Interviewer: What surface of the target does this binder cover?

Designer: It covers a largely hydrophobic stretch of beta strands and loops, bordered by arginines, on a cyclic nucleotide-binding domain-containing protein from Paracoccus. The binder is a three-helix miniprotein of 64 residues. All structures and binding effects here are computed rather than measured, and may be mistaken.

Interviewer: The target sequence is: MSHRLTELHRRIAGQSRLFAGLPAGMTDRLLDSAQVLRLARGQALFHQGDPATAIHIMAEGWVKLYRIAPNGAEAVVGVMTRGQSFGEPIALRRADYPVSAEASTASEVVALPAQAFAEPAASRFPEAASSILWRPSCTCKALASRSSS

The starting binder is: MFTLDEMREVFLKIIKKLYSDEEFEKIKKEQKEFVEELKEDGDEDLLDMFEDIYLSALQNGLGR

Backbone model:
């Protein structure tokens, strides 16, 4: 199974909001470190609690994100398809995934190693990472508490 | 300004296109409960992940 990005994978992934505002050529350099993961329907991309080692960009298909609460209840958090990225703030903080990801259809997912962003993120993405992680308009108590501290 | 309820509505539009009516109603109920828990005492990583997914959907126009 080939993990190499095709031209189509690079075009779809390169238009992600993840790369907005980067200097010329930087998107291509980051994508040079990426791999494509091919998932069958029902196959896990990652599990809740796994170390967040990659940022993911959907190239094709659908991936379901869901969590299991401490009481065992399951909830679909979202579904991702072509062009959507996910896991940025978690991977940049080097935290663990708070949700599981599972393919709902046969899927192709571009995986960017979080390490590719670690040092460049400190110098290249300070405001993008900041705006992704913080929302002053959120009405949640936890977000309001974090935002107002 | 957007709220957790507004984020949920965007996701429901996407989910409705992907799942049968029966599956959609189940997901709708489960996600309502999830959003209510986030409002009361949401974990930072869950909140960040939910917002990350929402922003990604808006950029791709999937919430229209």
């Amino acid at each position: 199974m080939s993990h190499r990005l095709t031209e189509l994978h690079r075009r779809i992934a390169g238009q992600s909001r993840l790369f907005a505002g980067l200097p010329a050529g930087m998107t291509d350099r980051l994508l040079d470190s990426a791999q494509v993961l091919r998932l069958a329907r029902g196959q896990a991309l990652f599990h809740q609690g796994d170390p967040a080692t990659a940022i993911h960009i959907m190239a094709e298909g659908w991936v379901k994100l869901y969590r299991i609460a401490p009481n065992g209840a399951e909830a679909v958090v979202g579904v991702m398809t072509r062009g959507q990225s996910f896991g940025e703030p978690i991977a940049l903080r080097r935290a663990d995934y708070p949700v599981s990801a599972e393919a709902s259809t046969a899927s192709e997912v571009v995986a960017l190693p979080a390490q590719a962003f670690a040092e460049p993120a400190a110098s290249r993405f300070p405001e993008a990472a900041s705006s992704i992680l913080w929302r002053p308009s959120c009405t949640c108590k936890a977000l309001a508490s974090r935002s107002s501290s | 300004m957007f709220t957790l309820d507004e984020m949920r509505e965007v996701f429901l539009k996407i989910i409705k296109k992907l799942y049968s009516d029966e599956e959609f109603e189940k997901i709708k109920k489960e996600q309502k409960e999830f959003v209510e828990e986030l409002k009361e005492d949401g974990d930072e990583d869950l909140l960040d992940m939910f917002e990350d997914i929402y922003l990604s959907a808006l950029q791709n126009g999937l919430g229209r």

How do they meet?

Designer: The binder's first two helices lie against target residues Trp62 and Ala75 to Val79. Its third helix sets Met49 against target Phe86, Pro98 and Val99, while nearby aspartates form salt bridges with target Arg17 and Arg93.

Interviewer: What does Met1Lys/Glu30Ile do to the binder?

Designer: Predicted affinity falls sharply. Glu30 originally rests on target Ala75, and Met1 has no lasting contact. The variant cannot be placed reliably, so contacts offer no explanation. The starting design remains the incumbent, the best so far, on which each step builds.

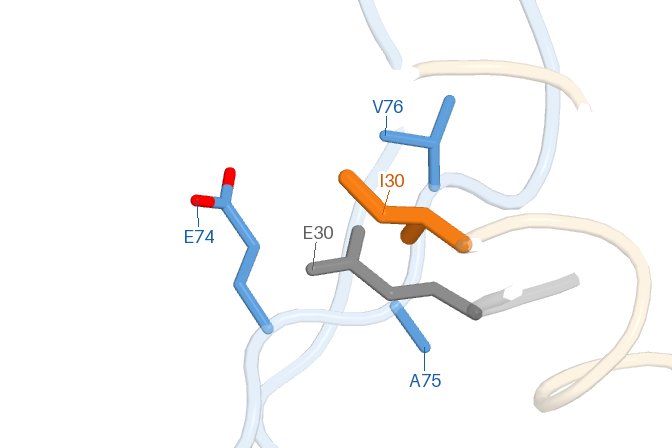
Glu30Ile is shown with the old side chain gray, the new one orange, and target Glu74, Ala75 and Val76 blue. Dashes in these pictures mark polar contacts in a single prediction; the discussion ignores those that don't recur across predictions.

Interviewer: And Ile15Met/Glu44Lys?

Designer: Predicted affinity rises greatly, and both substitutions are kept. Met15 retains target Val79 and also reaches Val76, plausibly through its longer, flexible side chain. Position 44 moves from target Arg146 to Arg93, bringing like charges together. Methionine seems the likelier contributor, but the effects are not separated.

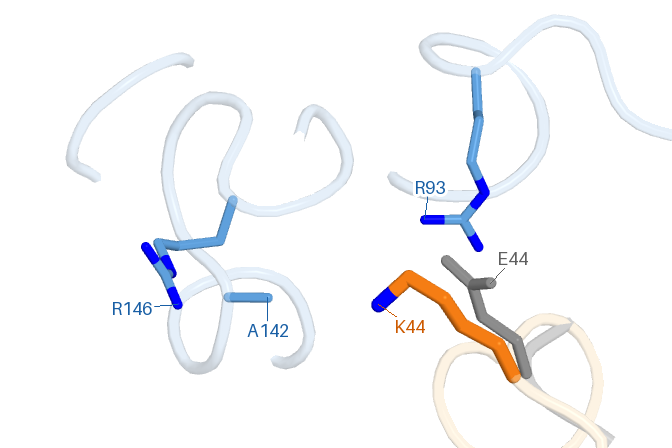
Glu44Lys is shown with target Arg93, Ala142 and Arg146.

Interviewer: What about Asp52Thr/Leu55Arg?

Designer: This is expected to be a much weaker binder. Threonine gives up Asp52's salt bridge with target Arg17 and its hydrogen bond to the Gly87 backbone. Leu55's contact with Arg17 also disappears, perhaps because one arginine repels the other. The incumbent stays.

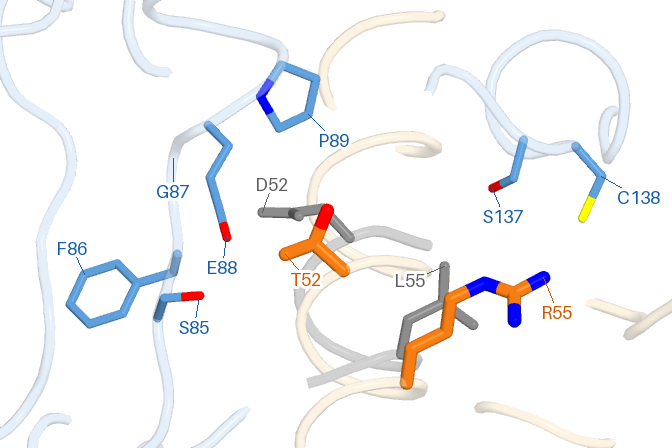
Asp52Thr/Leu55Arg appears with target Ser85 through Pro89.

Interviewer: How does Tyr19Met/Glu51Gly fare?

Designer: The modelled interface deteriorates severely, leaving no dependable binding arrangement. Tyr19 only grazes target Lys64 and Val79, as Glu51 does Ser137 and Cys138, so contacts explain little. Glycine may destabilize the third helix. Neither substitution is kept.

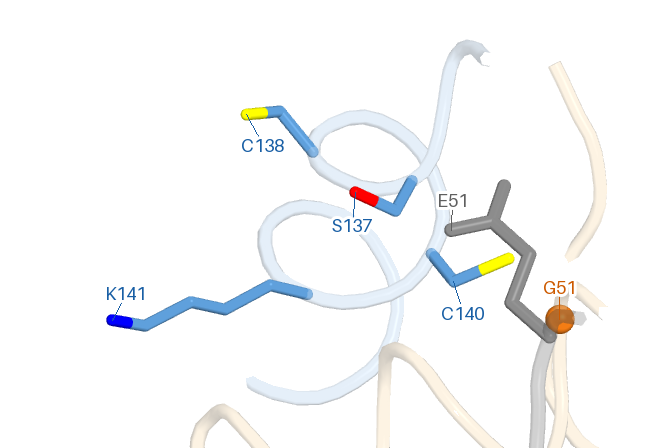
Glu51Gly is drawn near target Ser137 and Cys138.

Interviewer: What happens with Met49Phe/Gln59Ala?

Designer: Predicted affinity increases, giving a new incumbent. Phe49 keeps methionine's contacts with target Phe86, Gly87, Ile90, Pro98 and Val99 and adds Leu65, suggesting that the ring fills this hydrophobic pocket more fully. Ala59 still touches target Arg17 but loses glutamine's hydrogen bond to its backbone. The gain belongs to the pair.

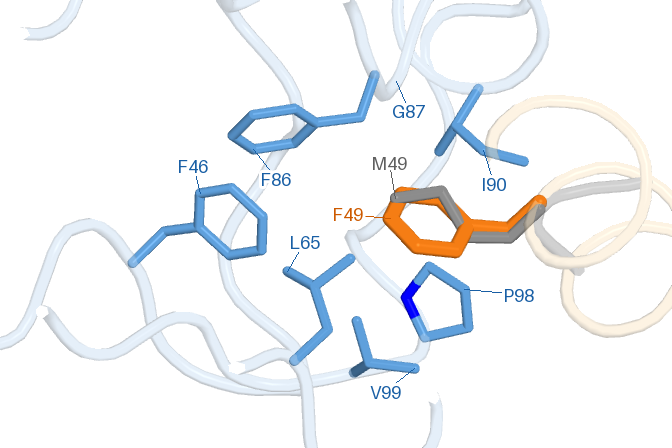
Met49Phe is shown among target Leu65, Phe86, Ile90, Pro98 and Val99.

Interviewer: And Leu18Tyr/Gln31Phe?

Designer: The modelled interface improves, and both carry forward. Where leucine touches target Trp62, Tyr18 spans Trp62, Val79 and Thr81. Phe31 exchanges a hydrogen bond to the backbone of target Val77 for packing against that residue. Broad aromatic rings may suit this nonpolar surface.

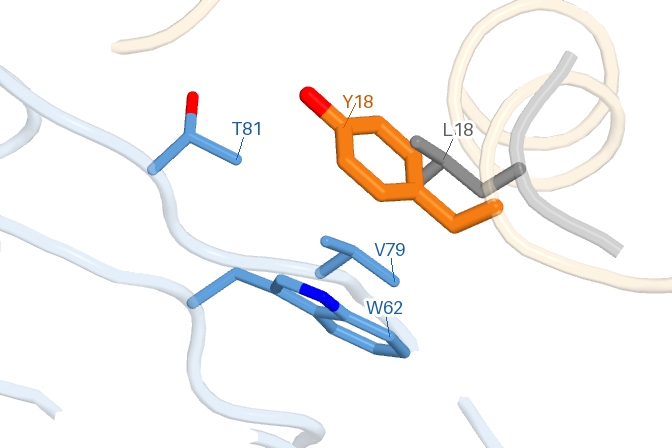
Leu18Tyr appears beside target Trp62, Val79 and Thr81.

Interviewer: What comes of Tyr18Leu/Phe49Ile?

Designer: Predicted affinity decreases steeply, so the incumbent stands. Leu18 loses target Thr81, and Ile49 holds only Pro98 and Val99 in the target's pocket. Both smaller side chains seem to lack the reach of the rings, though their shares of the loss are unknown.

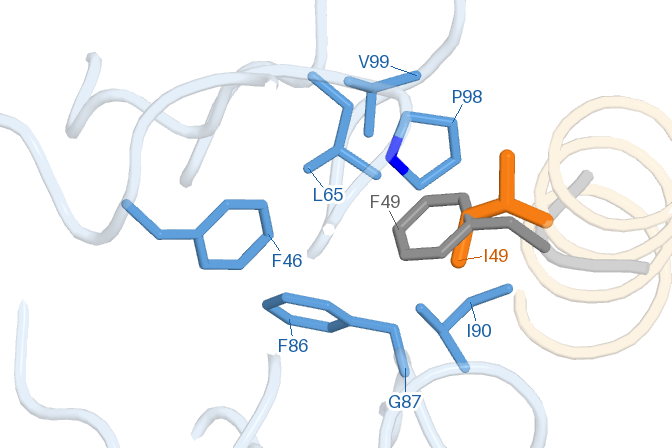
Phe49Ile is drawn with target Leu65, Phe86, Pro98 and Val99.

Interviewer: How about Phe34His/Asn60Ala?

Designer: Predicted affinity falls, and the pair is dropped. The smaller, more polar His34 keeps target Val77 but no longer lies against Arg67. Ala60 loses asparagine's hydrogen bond to the backbone of target Gly83 and only brushes Gln84. Either loss could matter.

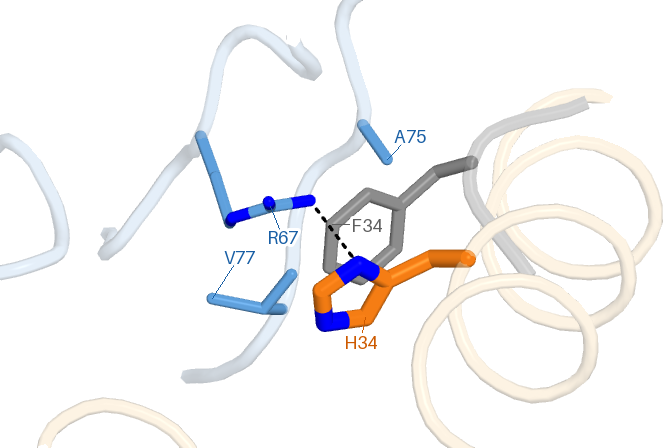
Phe34His is shown with target Arg67, Ala75 and Val77.

Interviewer: What does Leu55Met/Ala57Ser do?

Designer: Predicted affinity is essentially unchanged. Met55 rests on target Arg17 as leucine does, and Ser57 adds a hydrogen bond to target Gln84. Other binder residues gain contact with target Trp134, but Phe49 and Ile53 lose target Phe86, so the changes may cancel. The incumbent is retained.

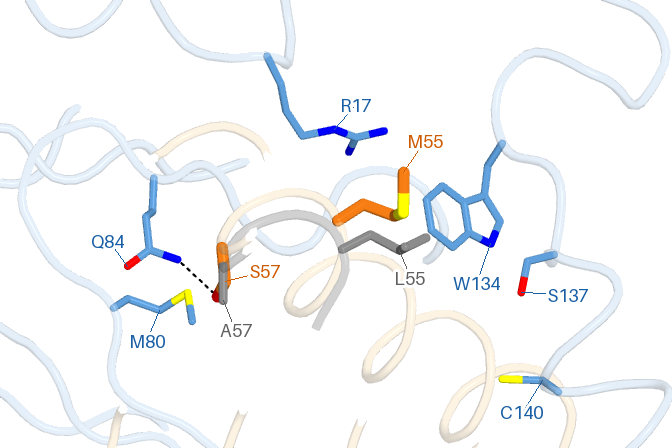
Leu55Met/Ala57Ser appears with target Arg17, Gln84 and Trp134.

Interviewer: And Tyr19Lys/Ile53Val?

Designer: The modelled interface deteriorates markedly. Lys19 abandons the contact tyrosine now makes with target Trp62. Val53, a carbon shorter than isoleucine, keeps target Leu65 and Met80 but misses Phe86. Thinner hydrophobic packing is a plausible cause, and neither substitution survives.

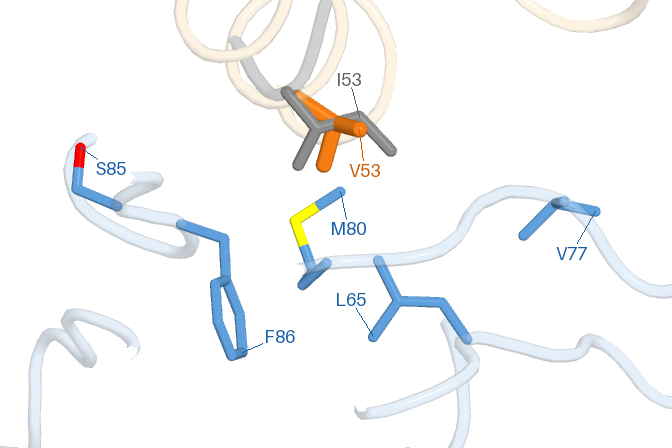
Ile53Val is drawn among target Leu65, Met80 and Phe86.

Interviewer: What follows from Ile14Met/Glu30Ala?

Designer: The variant is expected to be a weaker binder and is set aside. The local contacts do not explain this, since Met14 sits more firmly on target Val79 and Ala30 still touches Ala75. Elsewhere, binder Glu37 and Leu62 lose packing against target Arg67 and Gln84, respectively, which might contribute.

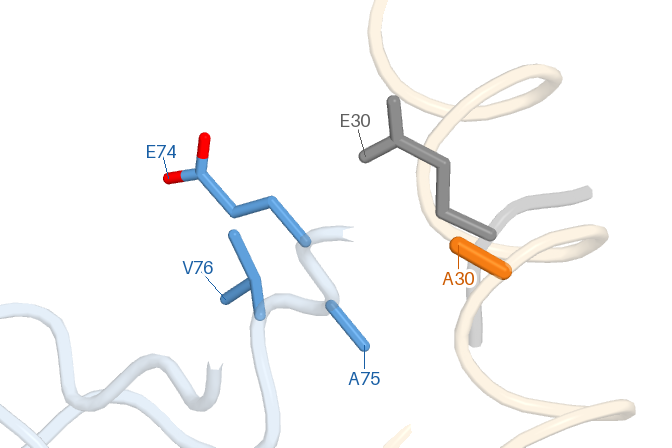
Glu30Ala is shown beside target Glu74, Ala75 and Val76.

Interviewer: How does Leu46Glu/Asp52Phe turn out?

Designer: Predicted affinity falls heavily, with no trustworthy placement of the binder. In the incumbent, which stays, Leu46 lies against target Arg67 and Pro98, and Asp52 pairs with target Arg17. Charging a packing site while removing a salt bridge probably mismatches both surroundings.

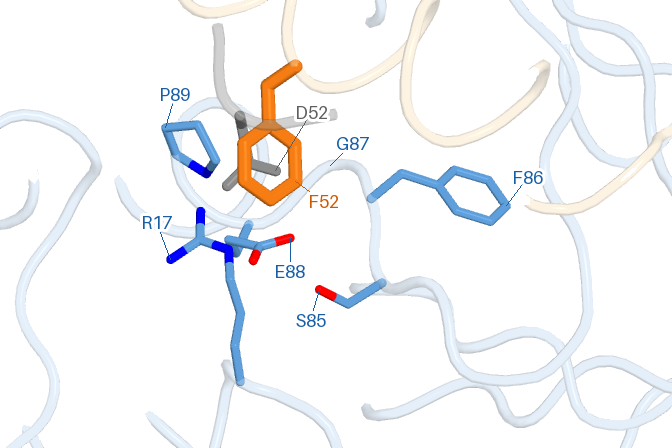
Asp52Phe is overlaid on the incumbent's pose, with target Arg17 and Ser85 through Pro89.

Interviewer: What about Asp45His/Phe49Leu?

Designer: A much weaker binder is expected, so neither is adopted. His45 loses aspartate's salt bridge with target Arg93 and its contact with Ile90. Leu49 lets go of target Leu65, Gly87 and Ile90, and the binder shifts. Charge pairing and pocket filling both appear to suffer.

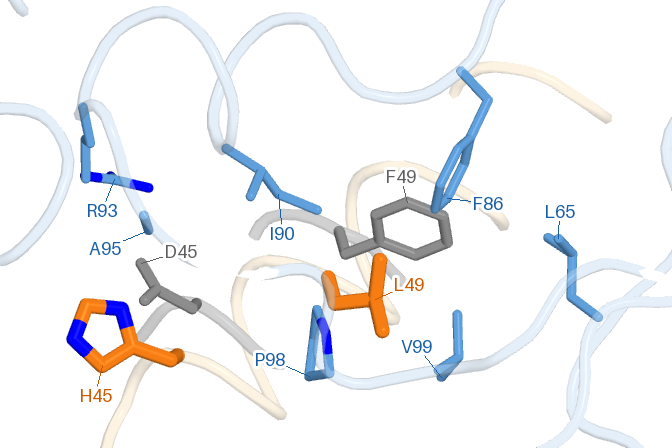
Asp45His/Phe49Leu appears with target Leu65, Phe86, Ile90 and Arg93.

Interviewer: And Phe11Ser/Glu33Lys?

Designer: Predicted affinity rises, making this the incumbent. Phe11 only skims target Val77, while Ser11 has no persistent contact, nor does either residue at position 33. The contacts leave this gain unexplained.

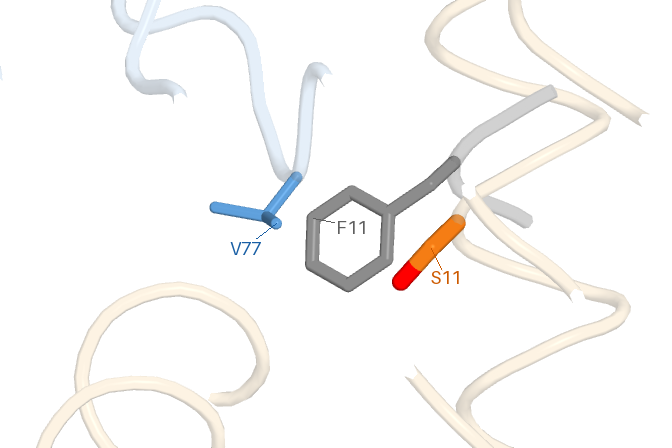
Phe11Ser is drawn with target Val77.

Interviewer: What does the step to Lys44Glu/Leu47Ile bring?

Designer: Predicted affinity stays about level, and the incumbent remains. Glu44 removes the like-charge pairing with target Arg93 but hardly reaches it, and position 47 stays off the target either way. This suggests that Lys44 is dispensable and supports Met15 as the source of their earlier gain.

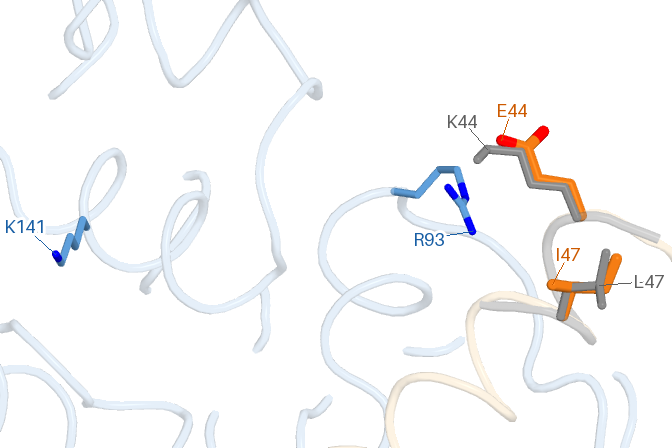
Lys44Glu/Leu47Ile is shown with target Arg93 and Lys141.

Interviewer: How about Phe34Glu/Leu46Ile?

Designer: The modelled interface is about as good as before. Glu34 trades packing on target Val77 for contact with Ala75 and a salt bridge to Arg67, possibly an even exchange. Ile46 preserves leucine's contacts with target Arg67 and Pro98. Neither carries forward.

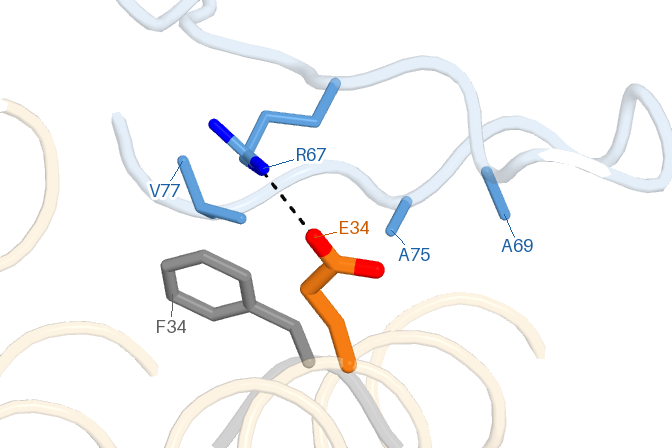
Phe34Glu appears beside target Arg67, Ala75 and Val77.

Interviewer: What happens with Tyr18Leu/Glu51Asn?

Designer: Predicted affinity decreases sharply, and the incumbent holds. Leu18 again loses target Thr81, Asn51 loses the hydrogen bond that glutamate now makes to target Ser137, and the binder moves. Both steps containing Tyr18Leu point to a role for the ring, though neither isolates it.

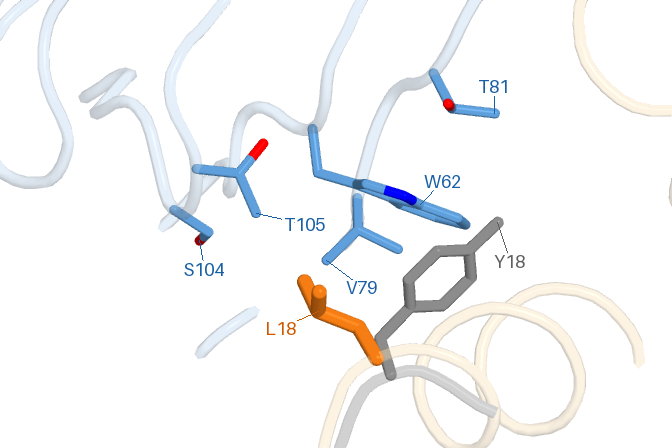
Tyr18Leu is drawn with target Trp62, Val79 and Thr81.

Interviewer: And Phe49Glu/Glu51Asn?

Designer: This is expected to be a far weaker binder, and no reliable complex emerges. Glu49 would put a charge where phenylalanine meets the target's hydrophobic pocket, which is probably costly, and the shorter Asn51 may again miss target Ser137. The pair is discarded.

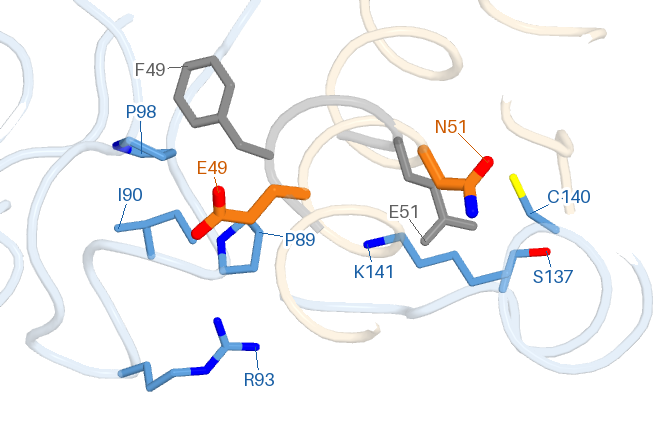
Phe49Glu/Glu51Asn is overlaid on the incumbent's pose, with target Ile90, Pro98 and Ser137.

Interviewer: Which design comes out best overall?

Designer: It is the incumbent carrying Phe11Ser/Ile15Met/Leu18Tyr/Gln31Phe/Glu33Lys/Glu44Lys/Met49Phe/Gln59Ala. It is expected to be a much stronger binder than the start, and its interface is modelled with confidence.

Its sequence is: MFTLDEMREVSLKIMKKYYSDEEFEKIKKEFKKFVEELKEDGDKDLLDFFEDIYLSALANGLGR

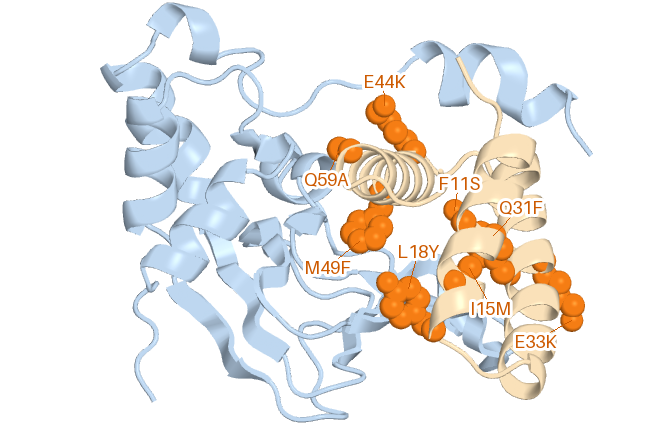
The final complex shows the target in pale blue and the binder in pale orange, with side chains that differ from the start as orange spheres.

Interviewer: What does this target want from a binder?

Designer: The predictions favor large hydrophobic side chains bordered by acidic ones, although paired substitutions make each position's role an inference. Binder Phe49 fills the target pocket around Leu65, Phe86, Ile90, Pro98 and Val99, with binder Ile53 alongside. Across the strands, they favor a flexible Met15, along with aromatic Tyr18 and Tyr19 at target Trp62 and Phe31 at target Val77.

At the rim, binder Asp45 and Asp48 pair with target Arg93, Asp52 with target Arg17, and Glu37 with target Arg67, while Glu51 reaches target Ser137. Binder position 44 appears to accept either charge, 34 phenylalanine or glutamate, and 46 and 55 similar hydrophobic replacements. The predictions disfavor designs that shrink the side chains at 18, 49 or 53, put charge at 19, 46, 49 or 55, or remove the acids at 45, 51 or 52.